The surface this binder covers is a set of beta strands, with bordering loop residues, on a bacterial copper-binding protein. It is largely polar, with threonines, glutamates and a lysine alongside a few nonpolar side chains. The binder is a nanobody of 119 residues.

Target sequence: MKKVILTVALAASTLIAFQACNNGGDNSSSTEIENTDVVPSGTYTGTANKVDPDEKEVYVKTSDGKMLELYFTDQTKLMQNGQTASFDALKEGQNLEVTVEKKGNRLEPMEVNIIQ

Starting nanobody: EVQLLESGGGEVQPGGSLRLSCAASGFTHNTFTGSWYRQAPGKQREWVSHIQLDGKTIYAESVKGRFTISRDNAKNTLYLQMSSLRAEDTAVYYCARLYHYDGNFDMVWGQGTLVTVKP

All structures and binding effects described here are predicted by computation, and none is measured in a laboratory. Residues are numbered sequentially along each chain, without an antibody numbering scheme. Each mutant is compared with the parent sequence, meaning the best design up to that point.

## Mutant 1: D54P

Does D54P, in CDR2, leave binding intact?

Result: No, it is predicted to impair binding. The binder's Asp54 rests against target Met79, whereas the mutant cannot be placed reliably on the target. Proline removes a charge and restricts the backbone, and either could unsettle this loop. Asp54 stays.

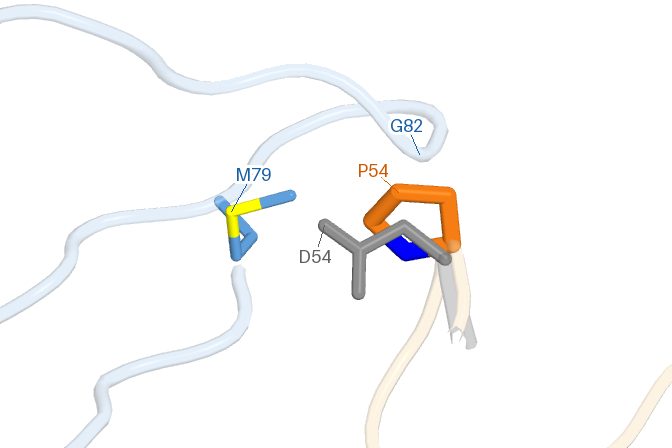
D54P overlaid on the parent pose near target Met79 and Gly82, with the old side chain gray, the new one orange and target residues blue. The close-ups each come from a single predicted structure, whose polar contacts are dashed; the text counts only contacts that most of the models share.

## Mutant 2: Q52N

Is binding gained or reduced with Q52N in CDR2?

Result: Reduced, according to the prediction. The binder's Gln52 lies against target Met79 and Glu111. Asparagine offers the same amide on a shorter arm, but the mutant has no dependable pose to show why that matters. The replacement is dropped.

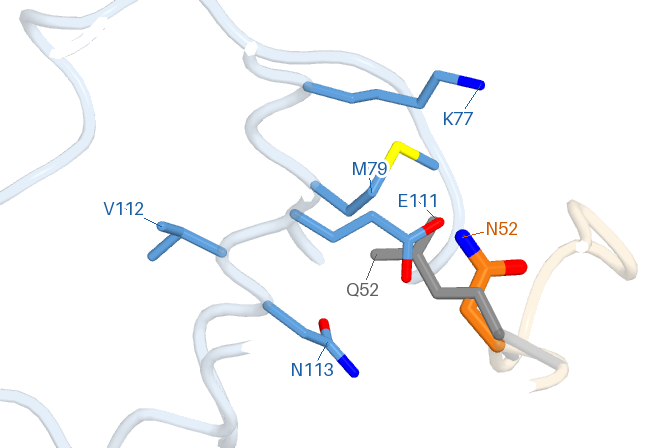
Q52N overlaid on the parent pose, near target Met79, Glu111 and Asn113.

## Mutant 3: I58Y

Does I58Y, in CDR2, improve complementarity with the target?

Result: Yes, modelled binding improves. The binder's Ile58 touches only target Glu111, while tyrosine spreads across Thr99, Met110 and Glu111 and hydrogen-bonds to that glutamate. A broad ring with a polar tip seems suited to this mixed patch. The nanobody also shifts, and its Lys64 gains a salt bridge to target Glu101. I58Y joins the parent sequence.

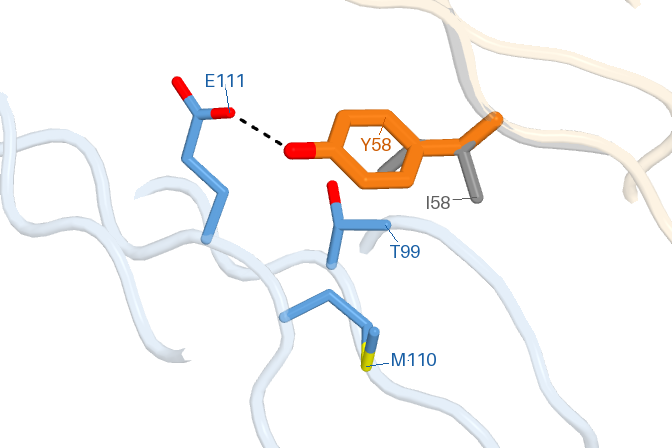
I58Y against target Thr99, Met110 and Glu111, with the old binder overlaid on the new pose.

## Mutant 4: D54M

What is the expected outcome of D54M in CDR2?

Result: Binding is likely much impaired relative to the parent sequence. The binder's Asp54 now forms a salt bridge with target Lys77 and touches Met79, though it sits near the like-charged Glu111. Methionine yields no reliable pose, suggesting that the salt bridge is worth more than relief from repulsion. Asp54 is retained.

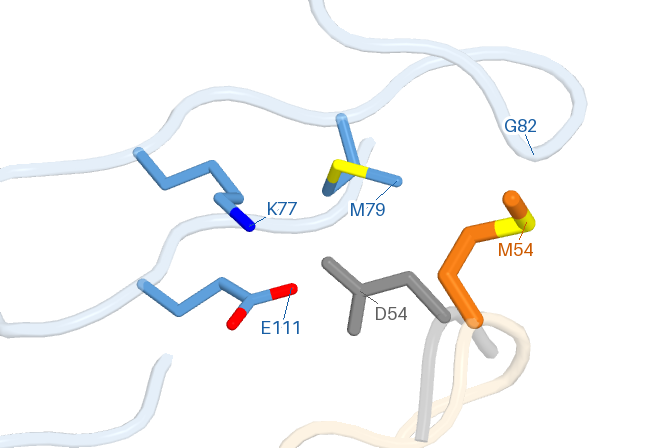
D54M overlaid on the parent pose, near target Lys77, Met79 and Glu111.

## Mutant 5: K56S

Does binding survive K56S in CDR2?

Result: Yes, and it is predicted to improve. The binder's Lys56 only grazes target Glu111. In a shifted pose, serine hydrogen-bonds to target Lys77, for which a small neutral hydroxyl is plausibly a better neighbor than another positive charge. K56S is carried forward.

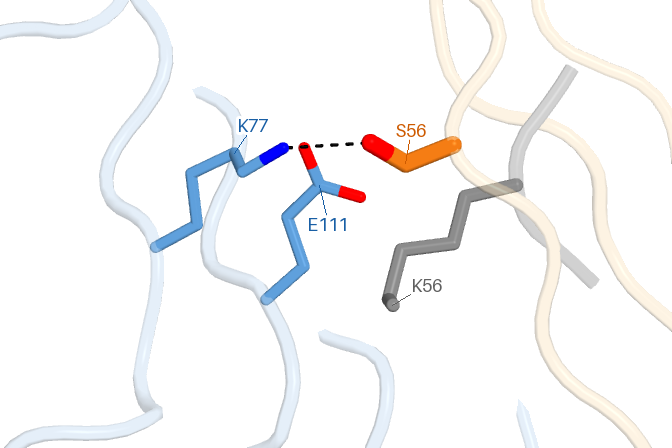
K56S beside target Lys77 and Glu111.

## Mutant 6: T33Y and H100W

Is binding gained or reduced with T33Y in CDR1 and H100W in CDR3?

Result: Greatly reduced, by prediction. The binder's Thr33 touches and hydrogen-bonds to target Glu97, and its His100 leans on target Ile115. With both enlarged, no convincing complex emerges. Crowding is possible at either position, and neither replacement is kept.

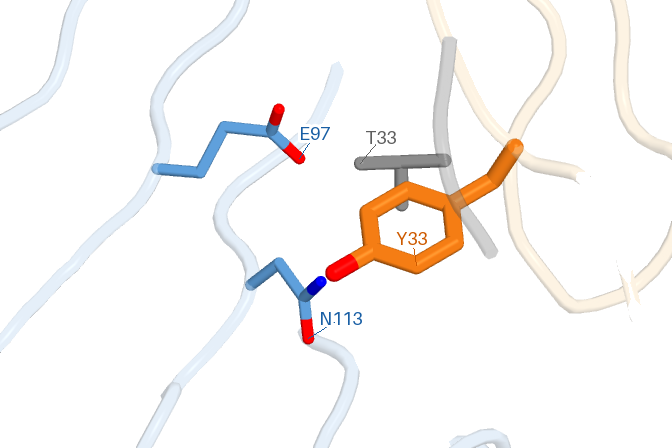
T33Y near target Glu97 and Asn113.

## Mutant 7: S35Y and V108Y

Do S35Y in CDR1 and V108Y in CDR3 improve the fit?

Result: No, computed binding worsens sharply. The binder's Ser35 just brushes target Thr43, and its Val108 contacts target Val4, outside the main site. The mutant's placement is uncertain. One or both rings may lack room, and the pair is discarded.

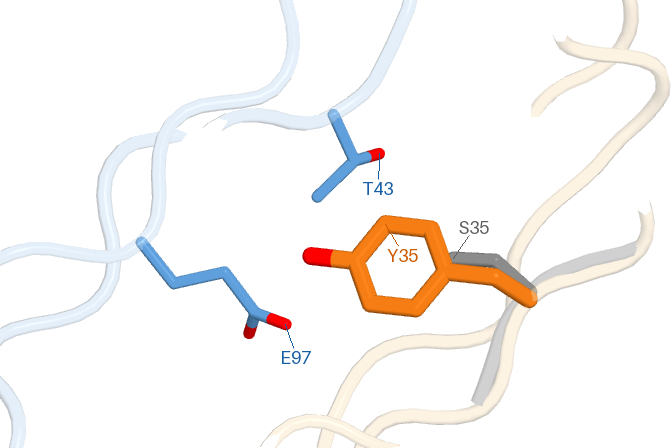
S35Y overlaid on the parent pose, near target Thr43 and Glu97.

## Mutant 8: L53A and L98F

How is binding expected to respond to L53A in CDR2 with L98F in CDR3?

Result: It is likely far weaker. Alanine gives up the contact between binder Leu53 and target Gly82. The binder's Leu98 lies against target Glu97 and Ile115, whereas phenylalanine meets Thr43, Thr45 and Glu97. The pose moves, and binder Gln52 leaves target Asn113. Either replacement could be responsible, and both are dropped.

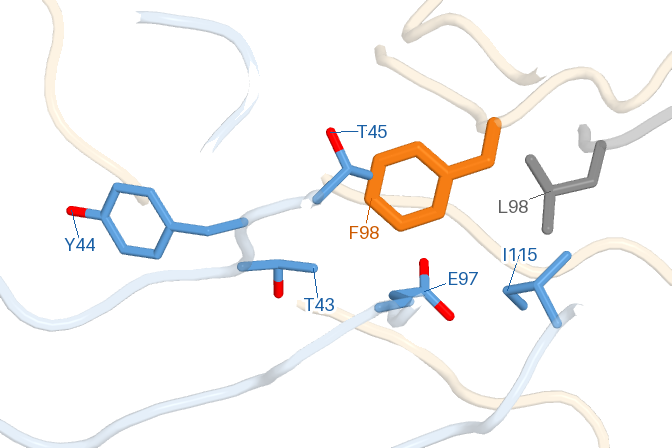
L98F among target Thr43, Thr45, Glu97 and Ile115.

## Mutant 9: H50P

Does H50P, in CDR2, leave binding intact?

Result: No, predicted binding is severely impaired. The binder's His50 sits against target Thr43, and the mutant finds no trustworthy pose. Proline lacks a backbone amide hydrogen and may distort the strand leading into the loop. His50 stays.

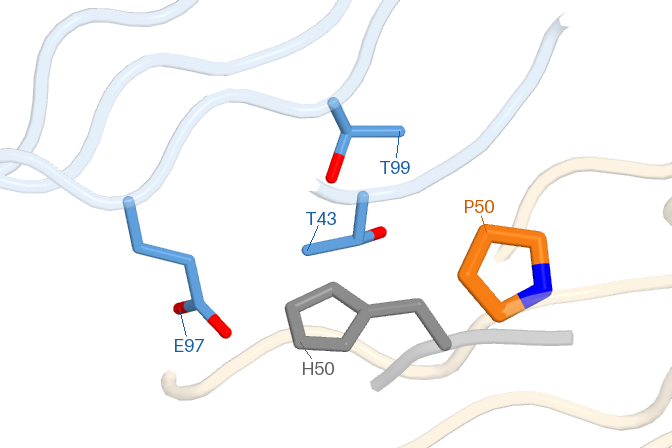
H50P near target Thr43, Glu97 and Thr99.

## Mutant 10: T33H and H50S

Is binding gained or reduced with T33H in CDR1 and H50S in CDR2?

Result: Much reduced in the model. Histidine preserves the packing and hydrogen bond of binder Thr33 with target Glu97, and serine trades histidine's packing on target Thr43 for a hydrogen bond. The pose shifts, however, and binder Gln52 bonds to target Thr99 instead of Glu111 while losing Asn113. The local contacts alone do not explain so large a loss. The pair is not kept.

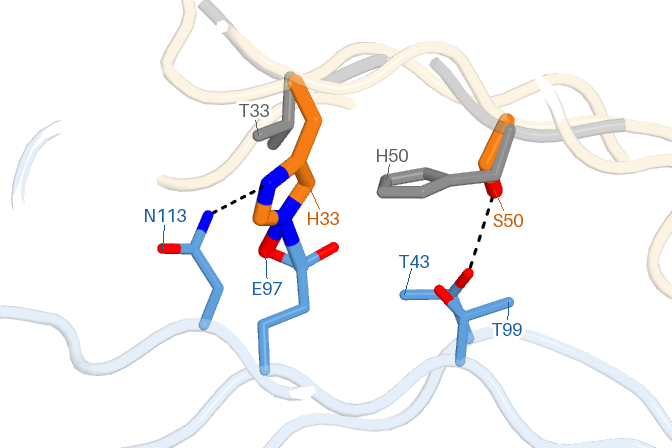
T33H and H50S with target Thr43, Glu97, Thr99 and Asn113.

## Mutant 11: S56T and L98F

Do S56T in CDR2 and L98F in CDR3 improve complementarity?

Result: No, predicted binding is far worse. Threonine keeps serine's hydrogen bond to target Lys77. Phenylalanine retains target Ile115 but exchanges Glu97 for Thr45, and the shifted binder again loses its contact with target Asn113. Both mutants containing L98F fare badly, which casts suspicion on the larger ring, although it is never tested alone. The parent sequence stands.

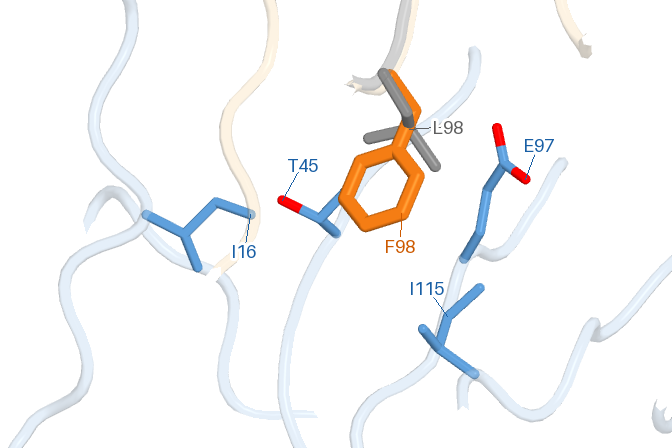
L98F near target Thr45, Glu97 and Ile115, with the old binder overlaid on the new pose.

## Mutant 12: T33S and H100I

What outcome is expected from T33S in CDR1 with H100I in CDR3?

Result: Binding is likely much improved. Serine keeps the hydrogen bond to target Glu97 without threonine's packing, and isoleucine takes over histidine's contact with target Ile115. The binder's Gln52 switches its hydrogen bond from target Glu111 to Glu97, while its Leu53 leaves target Gly82. Less bulk beside the glutamate and a more hydrophobic partner for the isoleucine may both help, but their shares cannot be separated. Both replacements enter the parent sequence.

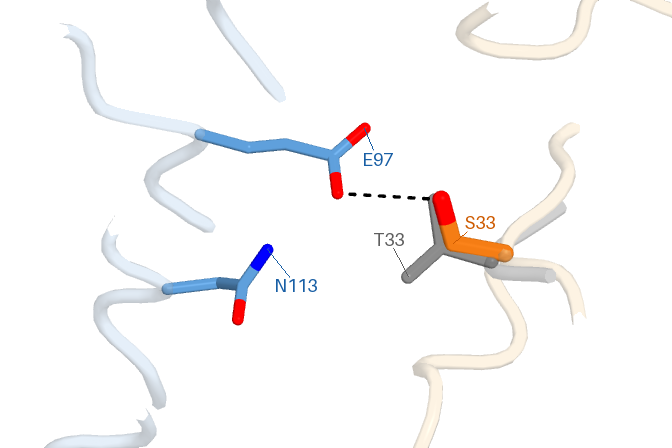
T33S beside target Glu97 and Asn113.

## Mutant 13: Q52S

Does Q52S, in CDR2, preserve binding?

Result: Yes, predicted binding is essentially untouched. The binder's Gln52 hydrogen-bonds to target Glu97 and touches Glu111 and Asn113. Serine simply bonds to target Glu111, which may compensate. With no clear gain, Gln52 remains.

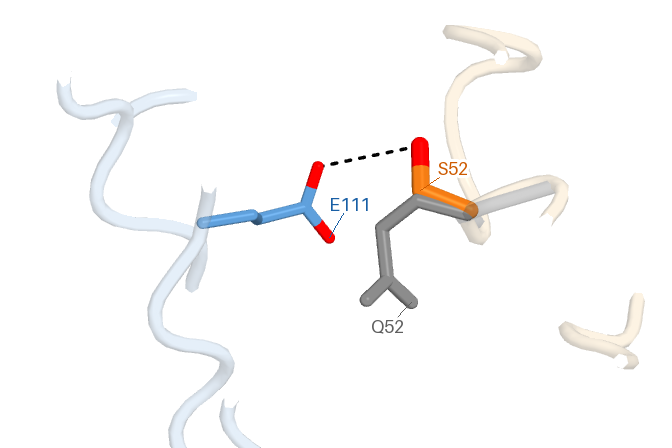
Q52S beside target Glu111, with the old binder overlaid on the new pose.

## Mutant 14: S35E

Is binding gained or reduced with S35E in CDR1?

Result: Sharply reduced, by computation. The binder's Ser35 makes only glancing contact with target Thr43, and glutamate leaves the pose unresolved. Together with the earlier tyrosine mutant, this suggests limited room, and added negative charge may also suit this glutamate-rich face poorly. Ser35 stays.

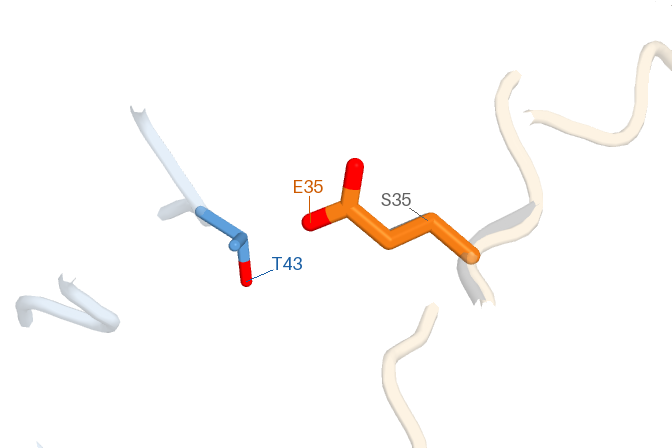
S35E overlaid on the parent pose, near target Thr43.

## Mutant 15: H50S

Does H50S alone improve the fit of CDR2?

Result: No, modelled binding is about the same. Packing against target Thr43 gives way to a hydrogen bond. Changes elsewhere may balance out, as binder Trp47 gains target Met110 while binder Phe105 loses target Ile115. This hints that T33H drove the loss in mutant 10, though the parent sequence differs. His50 is retained.

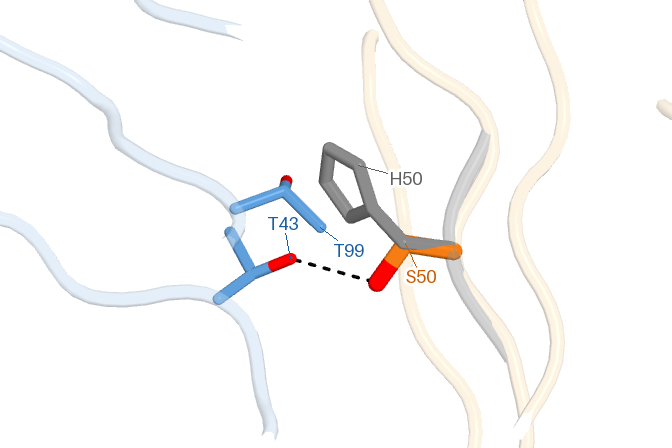
H50S near target Thr43 and Thr99, with the old binder overlaid on the new pose.

## Mutant 16: Y58H

How is Y58H, in CDR2, expected to compare with the parent sequence?

Result: Binding is likely much impaired. In a shifted pose, histidine keeps target Met110 but loses tyrosine's contacts with Thr99 and Glu111, including the hydrogen bond. The smaller ring apparently cannot span the patch, and Tyr58 stays.

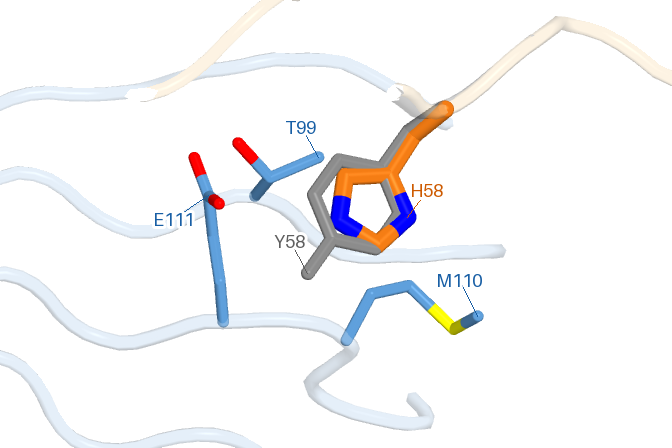
Y58H against target Thr99, Met110 and Glu111, with the old binder overlaid on the new pose.

## Mutant 17: Y58F

Does Y58F leave binding intact?

Result: No, predicted binding falls steeply. Phenylalanine still covers target Thr99, Met110 and Glu111 but cannot hydrogen-bond to the glutamate. The binder's Gln52 also loses its bond to target Glu97. Since only a hydroxyl is removed, that group appears central to tyrosine's value here. The replacement is dropped.

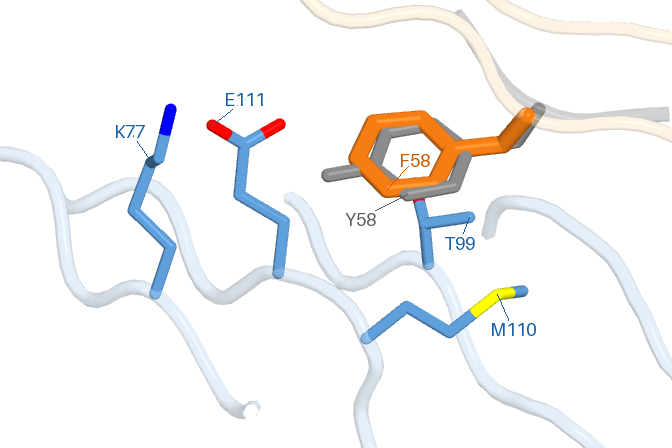
Y58F with target Lys77, Thr99, Met110 and Glu111.

## Mutant 18: F105Y

Is binding gained or reduced with F105Y in CDR3?

Result: Gained, according to the prediction. The binder's Phe105 rests on target Thr45, Asn95 and Ile115. Tyrosine preserves these contacts and adds a hydrogen bond to target Thr45, the probable source of the benefit. F105Y is kept.

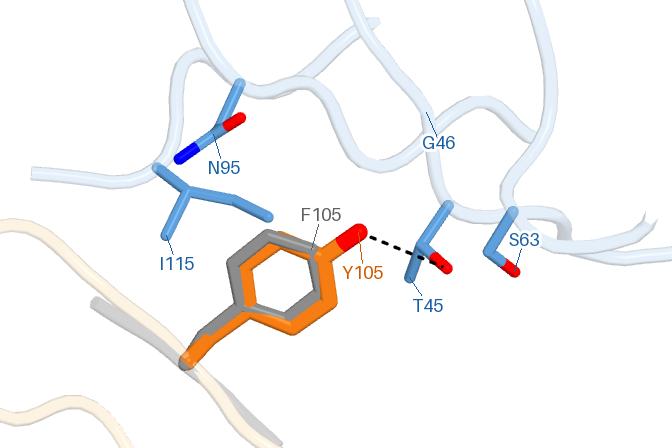
F105Y against target Thr45, Asn95 and Ile115, with the old binder overlaid on the new pose.

## What this target wants

The best design overall carries T33S, K56S, I58Y, H100I and F105Y. Its interface is modelled with confidence, and it is predicted to bind far better than the start.

Final nanobody: EVQLLESGGGEVQPGGSLRLSCAASGFTHNTFSGSWYRQAPGKQREWVSHIQLDGSTYYAESVKGRFTISRDNAKNTLYLQMSSLRAEDTAVYYCARLYIYDGNYDMVWGQGTLVTVKP

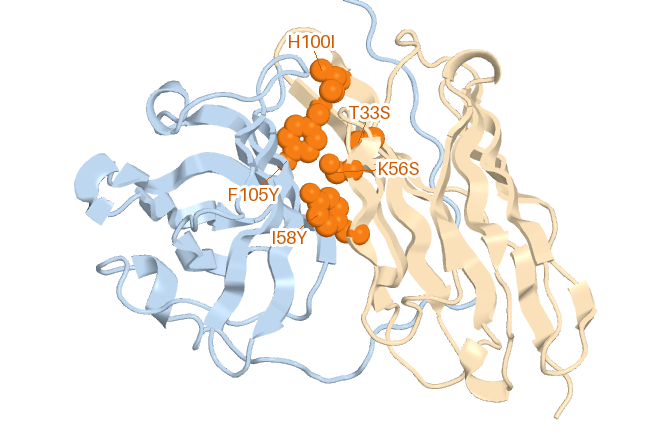
The final complex, with the target pale blue, the binder pale orange and side chains that differ from the start as orange spheres.

The predictions favor tyrosines at binder positions 58 and 105, where the rings pack on the surface and hydrogen-bond to target Glu111 and Thr45, respectively. They also favor short polar partners for the target's charges: binder Ser33 for Glu97, and binder Asp54 and Ser56 for Lys77. Target Ile115 is well served by the binder's aliphatic Leu98 and Ile100. In the framework, Tyr37, Trp47 and Lys64 contribute contacts but are never varied.

Binder positions 50 and 52 each tolerate serine, although asparagine at 52 is disfavored. The predictions argue against proline at 50 or 54, losing the carboxylate at 54 or the hydroxyl at 58, and placing glutamate at 35. Aromatic rings at 33, 35 and 98 also look unfavorable, though that evidence comes only from paired replacements.